Interviewer: Which surface of the target does the binder cover?

Designer: The target is an HTH hxlR-type domain-containing protein, and the covered patch spans helices, strands and the loop between those strands. The 81-residue minibinder meets it mainly through helices 3 and 4. All structures and changes in binding here are predictions, not measurements.

Interviewer: The target sequence is: MSTEPIPISRLDGSHERTQRLLIEVADVLGHKWHPVILTQLLNGEPHTFSELGAAIDDVSNKMLSDSLSTLESEGLVDREVVSEKPVRVRYTLTRRGRELESVLDPMLRWGREHLAGDVVDRPREPAGPRLPGRPGGEEVADE

The starting binder, our first template, is: SRKEAAREILAELRRYEGTNDFPSARAEEILFELMALWADDPDSAEAVDGVEMIFYREGSDKDYVTADFLDEFIALVEELL

A model of the two together, with the target as the first chain:
């Protein structure tokens, strides 16, 4: 075995096993809310359901619940029951989930370079015309 | 007072105790009210959050919550009092 990782660009991308693996990864990380939730939990602190909902703009409680259930079933998120009657729960990343930081970091870096076209605009209300060639601004979360 | 509101909520919930007949829409309204009323008390807010999580995990797509969920809801309100 090589002592260095083989870059993905040098792997046989037509190999059926590699293709199935990429599809499996995309099923986990390609779901709209999954990478957002995982990134929120990366600080290592337990979060309640409402804390996650408040931290993530525009997620509905139902979508958050469904996404957490899926991430739990994938072994990426732990749901800890801290007490019963009434129930209290907190969410953290599993060890496997925390290892995704090394995947999410370069994804965000690529996104900042290629997808964040207009990150300087903070207000929600109408602003003056944005200048060409500069980020128009970040969307202001009201959020 | 928020304790008076919780006593009224408890009485409302107890009328349905042991049944599957409590409306999900009403349960959701109560959860929002309790979260707002106890927002300044972290321990209580965490308890409301736990029942809210169960509601969206199990009950929010149905017309009525289960008797088991209602038991959790009653236990929550009893603790807030």
């Amino acid at each position: 075995m090589s002592t260095e990782p083989i870059p993905i660009s040098r792997l046989d991308g037509s190999h059926e096993r590699t293709q199935r693996l990429l599809i499996e990864v995309a099923d986990v990380l390609g779901h709209k809310w999954h990478p957002v939730i995982l990134t929120q939990l990366l600080n290592g602190e337990p979060h309640t359901f409402s804390e996650l909902g408040a931290a993530i703009d525009d997620v509905s409680n139902k979508m958050l619940s469904d996404s957490l259930s899926t991430l739990e079933s994938e072994g990426l998120v732990d749901r800890e029951v801290v007490s019963e009657k009434p129930v209290r729960v907190r969410y953290t990343l599993t060890r496997r989930g925390r290892e995704l930081e090394s995947v999410l970091d370069p994804m965000l870096r690529w996104g900042r370079e290629h997808l964040a076209g207009d990150v300087v605009d903070r207000p929600r209300e109408p602003a003056g015309p944005r200048l060409p060639g500069r980020p128009g601004g970040e969307e202001v979360a009201d959020e | 007072s928020r304790k008076e509101a919780a006593r009224e909520i408890l009485a409302e919930l107890r009328r349905y105790e042991g049944t599957n007949d409590f409306p999900s829409a009403r349960a959701e309204e109560i959860l929002f009210e309790l979260m707002a009323l106890w927002a300044d008390d972290p321990d209580s807010a965490e308890a409301v959050d736990g029942v809210e999580m169960i509601f969206y995990r199990e009950g929010s797509d149905k017309d009525y919550v289960t008797a088991d969920f209602l038991d959790e809801f009653i236990a929550l309100v009893e603790e807030l009092l």

What happens with M53W in helix 3 and E72P in helix 4?

Designer: That variant ranks worse. Binder M53 rests against target F49, R79 and V89, while binder E72 only grazes the loop. The variant has no reliable placement, and neither replacement can be blamed alone.

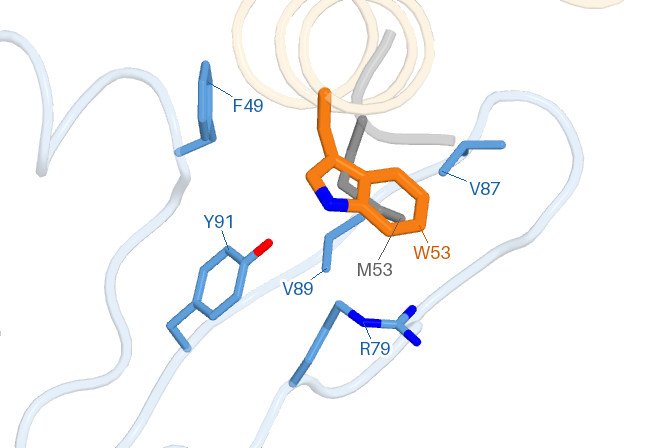
M53W is shown with the old side chain gray, the new one orange, and target F49, R79, V87, V89 and Y91 blue. Only one of the repeated predictions is pictured each time, with dashes for its possible hydrogen bonds; some don't hold up in repeat predictions, and the text doesn't count them.

Interviewer: What about E72N in the binder?

Designer: It is predicted to boost binding and becomes the template. Where glutamate hardly reaches the target loop, asparagine hydrogen-bonds to the backbone of E84 and V87 and lies against V87. Its shorter, neutral amide probably suits that backbone.

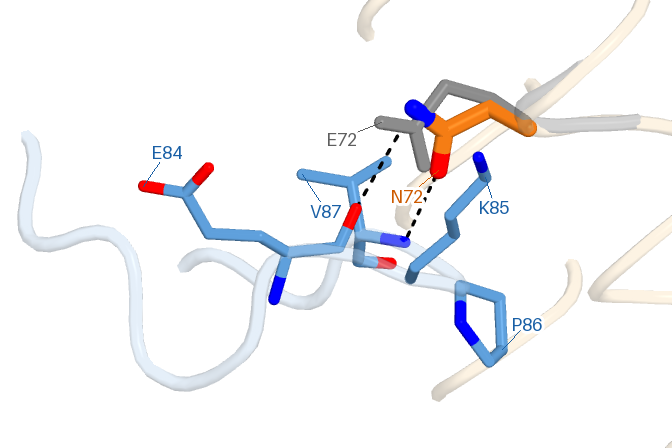
Binder E72N appears beside target E84, K85, P86 and V87.

Interviewer: And D49Y, in helix 3?

Designer: It ranks far lower. The aspartate hydrogen-bonds to the backbone of target F49 and S50, and to the S50 side chain. Tyrosine yields no dependable pose, plausibly because its bulky ring cannot reproduce those bonds.

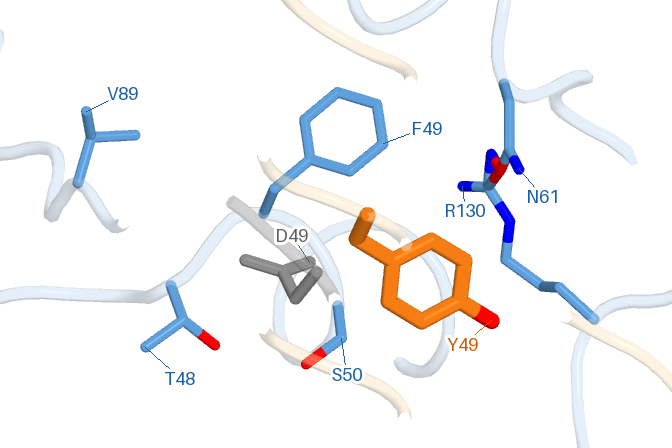
D49Y is shown near target T48, F49, S50 and N61.

Interviewer: How does M53A fare?

Designer: This variant ranks better, so A53 is carried forward. Methionine touches target F49, V89 and Y91 in the template, whereas alanine reaches only F49. A small side chain may let the helix settle more comfortably.

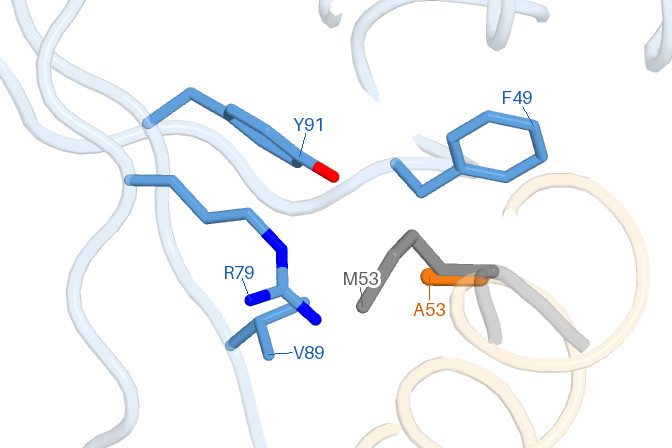
M53A is drawn with target F49, R79, V89 and Y91.

Interviewer: What does E46L do in helix 3?

Designer: The ranking is essentially unchanged, and the template keeps E46. Glutamate lies against target T48 and R88 and forms a salt bridge with R90. Leucine retains only the R88 contact, suggesting the bridge is dispensable.

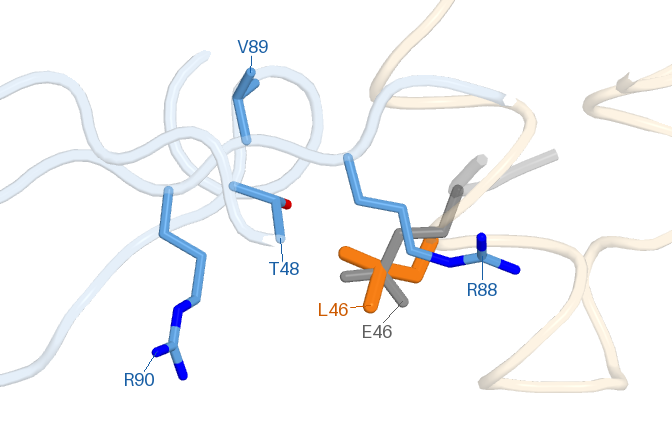
E46L appears with target T48, R88, V89 and R90.

Interviewer: Suppose A53I comes with L76A, in helix 4?

Designer: Together they rank far worse. The template's A53 touches target F49, and its L76 covers target P86. The variant cannot be placed with confidence. Crowding at 53 or lost hydrophobic contact at 76 could each contribute.

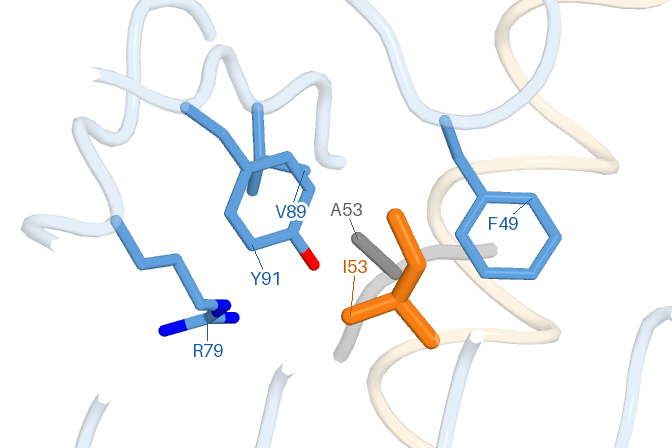
A53I is shown among target F49, R79, V89 and Y91.

Interviewer: What about E52L, in helix 3?

Designer: It ranks higher and joins the template. Leucine keeps the contact with target F49 but gives up glutamate's hydrogen bonds to S50 and N61. A nonpolar neighbor may suit that phenyl ring better. Elsewhere, binder D43 gains a salt bridge to target R88, and binder R57 loses a hydrogen bond to target S69.

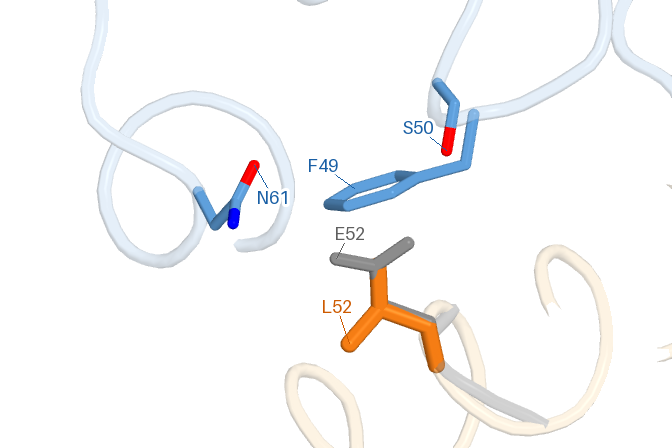
E52L is drawn beside target F49, S50 and N61.

Interviewer: And E46K together with D49S?

Designer: The pair is predicted to diminish binding sharply, and no trustworthy pose emerges. Lysine puts a positive charge where glutamate pairs with target R90, and serine may be too short for aspartate's bonds to target F49 and S50. Their effects cannot be separated here.

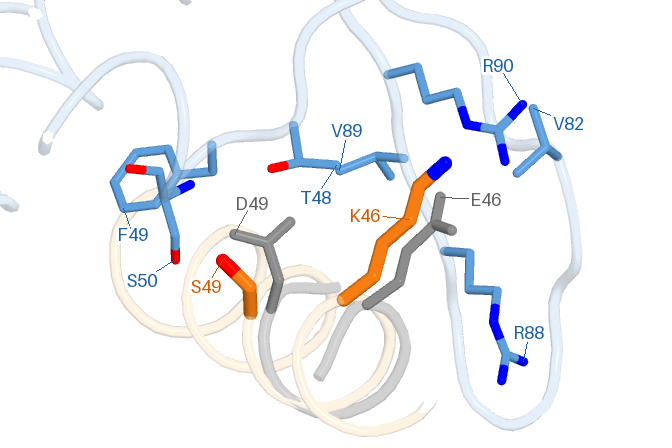
E46K and D49S appear with target T48, F49, S50, R88 and R90.

Interviewer: How does D49N compare?

Designer: It ranks far below the template. Asparagine still touches target F49, but its hydrogen bonds go to S65 and Y91 instead of F49 and S50. Since its size resembles aspartate's, the original bonds probably depend on the carboxylate.

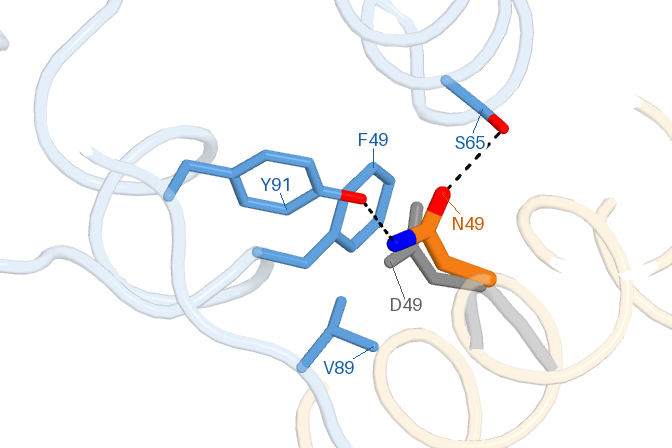
D49N is shown with target F49, S65, V89 and Y91.

Interviewer: What follows from Y56D, in helix 3?

Designer: A much worse ranking. Tyrosine lies against target F49, N61 and K62, while its backbone hydrogen-bonds to target S65. Aspartate leaves the pose uncertain, perhaps because it cannot cover that broad surface.

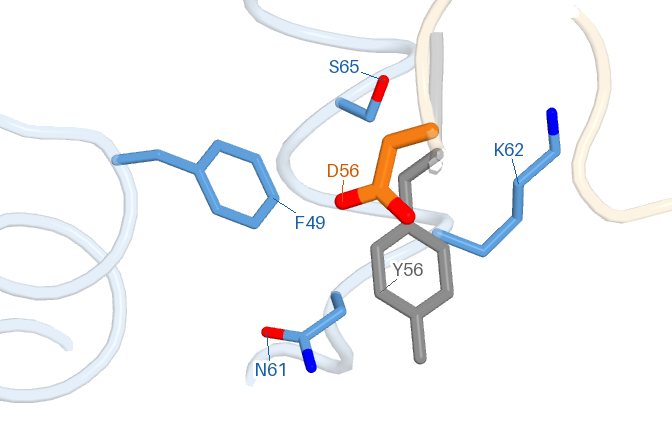
Y56D appears beside target F49, N61, K62 and S65.

Interviewer: And D49I?

Designer: This replacement is predicted to diminish binding greatly. Isoleucine touches target F49 and S50 but cannot make aspartate's hydrogen bonds. The binder shifts, and its D43 and E46 lose their salt bridges to target R88 and R90, respectively. Packing alone seems insufficient here.

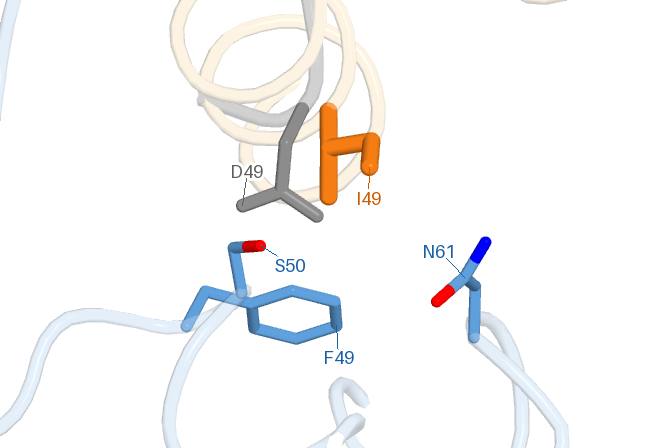
D49I is drawn with target F49, S50 and N61.

Interviewer: What does A47R do in helix 3?

Designer: It ranks lower. Alanine only brushes target P86, V87 and R88, whereas arginine presses against R88, where like charges probably repel. That target arginine also trades its salt bridge with binder E79 for one with binder E46.

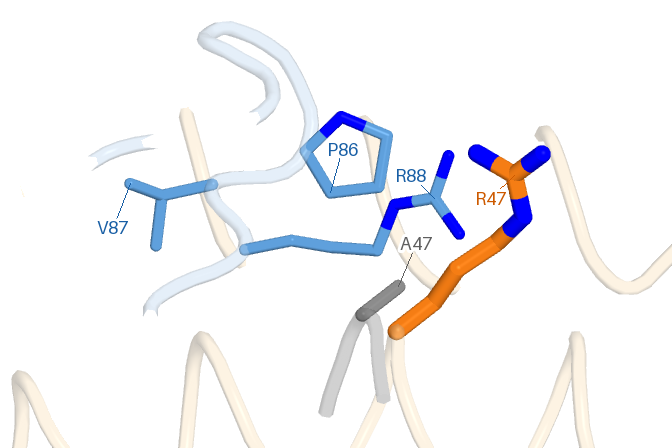
A47R is shown near target P86, V87 and R88.

Interviewer: How about A53W?

Designer: That variant ranks far worse. Tryptophan reaches beyond target F49 to R79, V87, V89 and Y91, even hydrogen-bonding to Y91. However, binder Y56 and R57 lose their backbone bonds to target S65, and R57 loses its salt bridge to target E72. The large ring may wedge that end of the helix away.

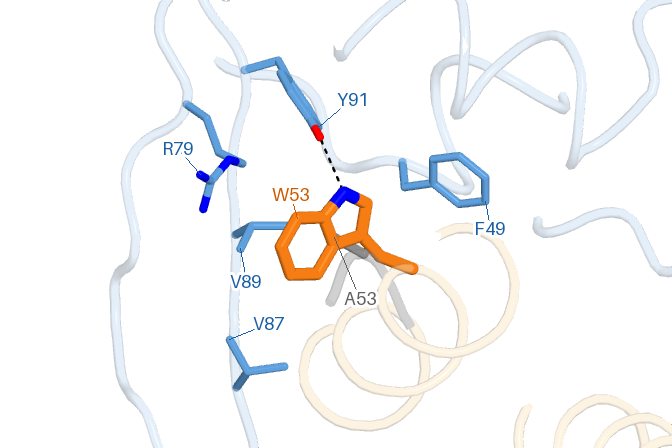
A53W appears among target F49, R79, V87, V89 and Y91.

Interviewer: And R57L in helix 3, with A75M in helix 4?

Designer: They are predicted to diminish binding. Leucine keeps arginine's contact with target R79 without the like charge, but loses the links to target S65 and E72. Methionine touches target K85, as alanine does, while binder N72 loses its contacts with target E84 and P86. Either replacement could be responsible.

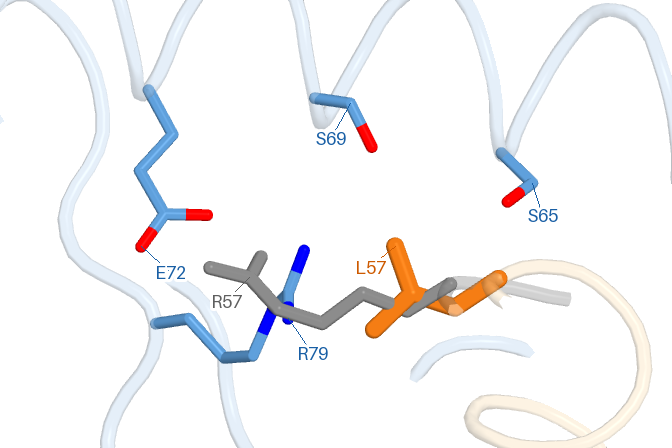
R57L is drawn with target S65, S69, E72 and R79.

Interviewer: Where does Y56H rank?

Designer: Far lower, with no reliable pose. Histidine is aromatic, but smaller and more polar than tyrosine, so it may fail to span target F49, N61 and K62.

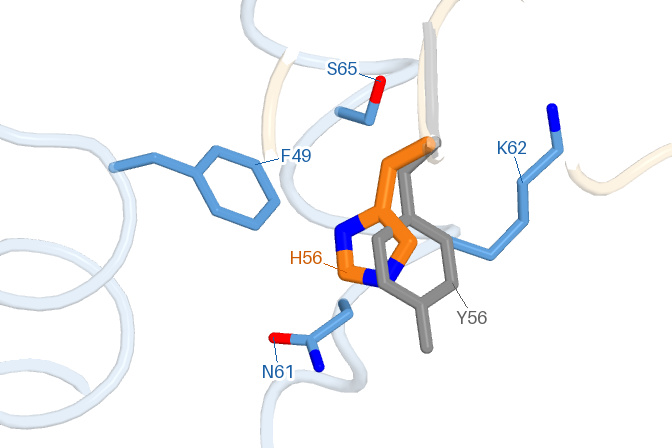
Y56H is shown beside target F49, N61, K62 and S65.

Interviewer: What about F32Q in helix 2, with I54W in helix 3?

Designer: The combination is predicted to boost binding and becomes the template. Binder F32 skims target N61, while glutamine makes no lasting target contact. Tryptophan rests on target V87, as isoleucine does. These contacts do not explain the gain, and neither replacement can take the credit alone.

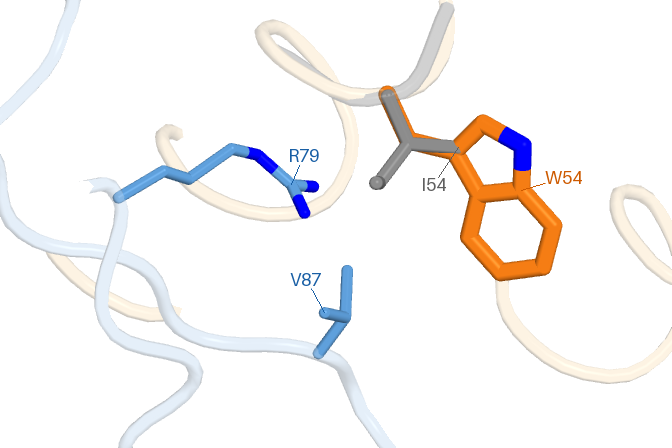
I54W appears with target R79 and V87.

Interviewer: Which design ranks highest overall?

Designer: The one carrying F32Q, E52L, M53A, I54W and E72N, which ranks far better than the start. Its sequence is: SRKEAAREILAELRRYEGTNDFPSARAEEILQELMALWADDPDSAEAVDGVLAWFYREGSDKDYVTADFLDNFIALVEELL

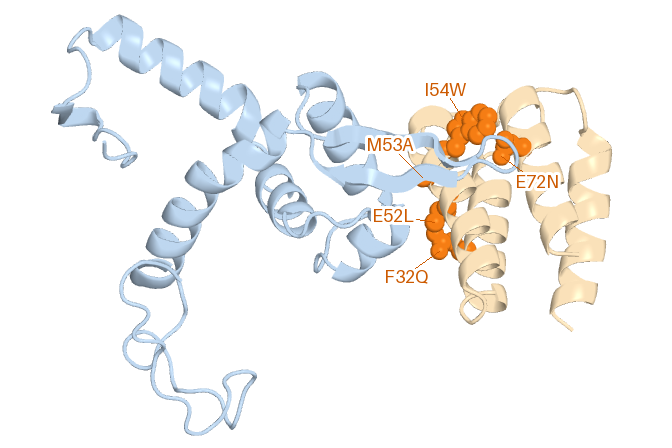
The whole final complex shows the target in pale blue and the binder in pale orange, with side chains that differ from the start as orange spheres.

Interviewer: So what does this target want from a binder?

Designer: On binder helix 3, the predictions favor aspartate at 49 to hydrogen-bond with target F49 and S50, a small alanine at 53, and tyrosine at 56 to cover target F49, N61 and K62. Leucine is preferred to glutamate at 52, while 46 tolerates either. Arginine at 57, pairing with target E72, and tryptophan at 54, against target V87, have support only from paired replacements.

On helix 4, they favor asparagine at 72 to bond with the target loop's backbone. In the final model, binder D71 and A75 also meet target K85, binder L76 covers target P86, and binder E79 pairs with target R88.

The predictions argue against replacing binder D49 or Y56, even with similar residues, against arginine at 47 beside target R88, and against bulk at 53, where extra local contacts can come at the expense of bonds farther along the helix.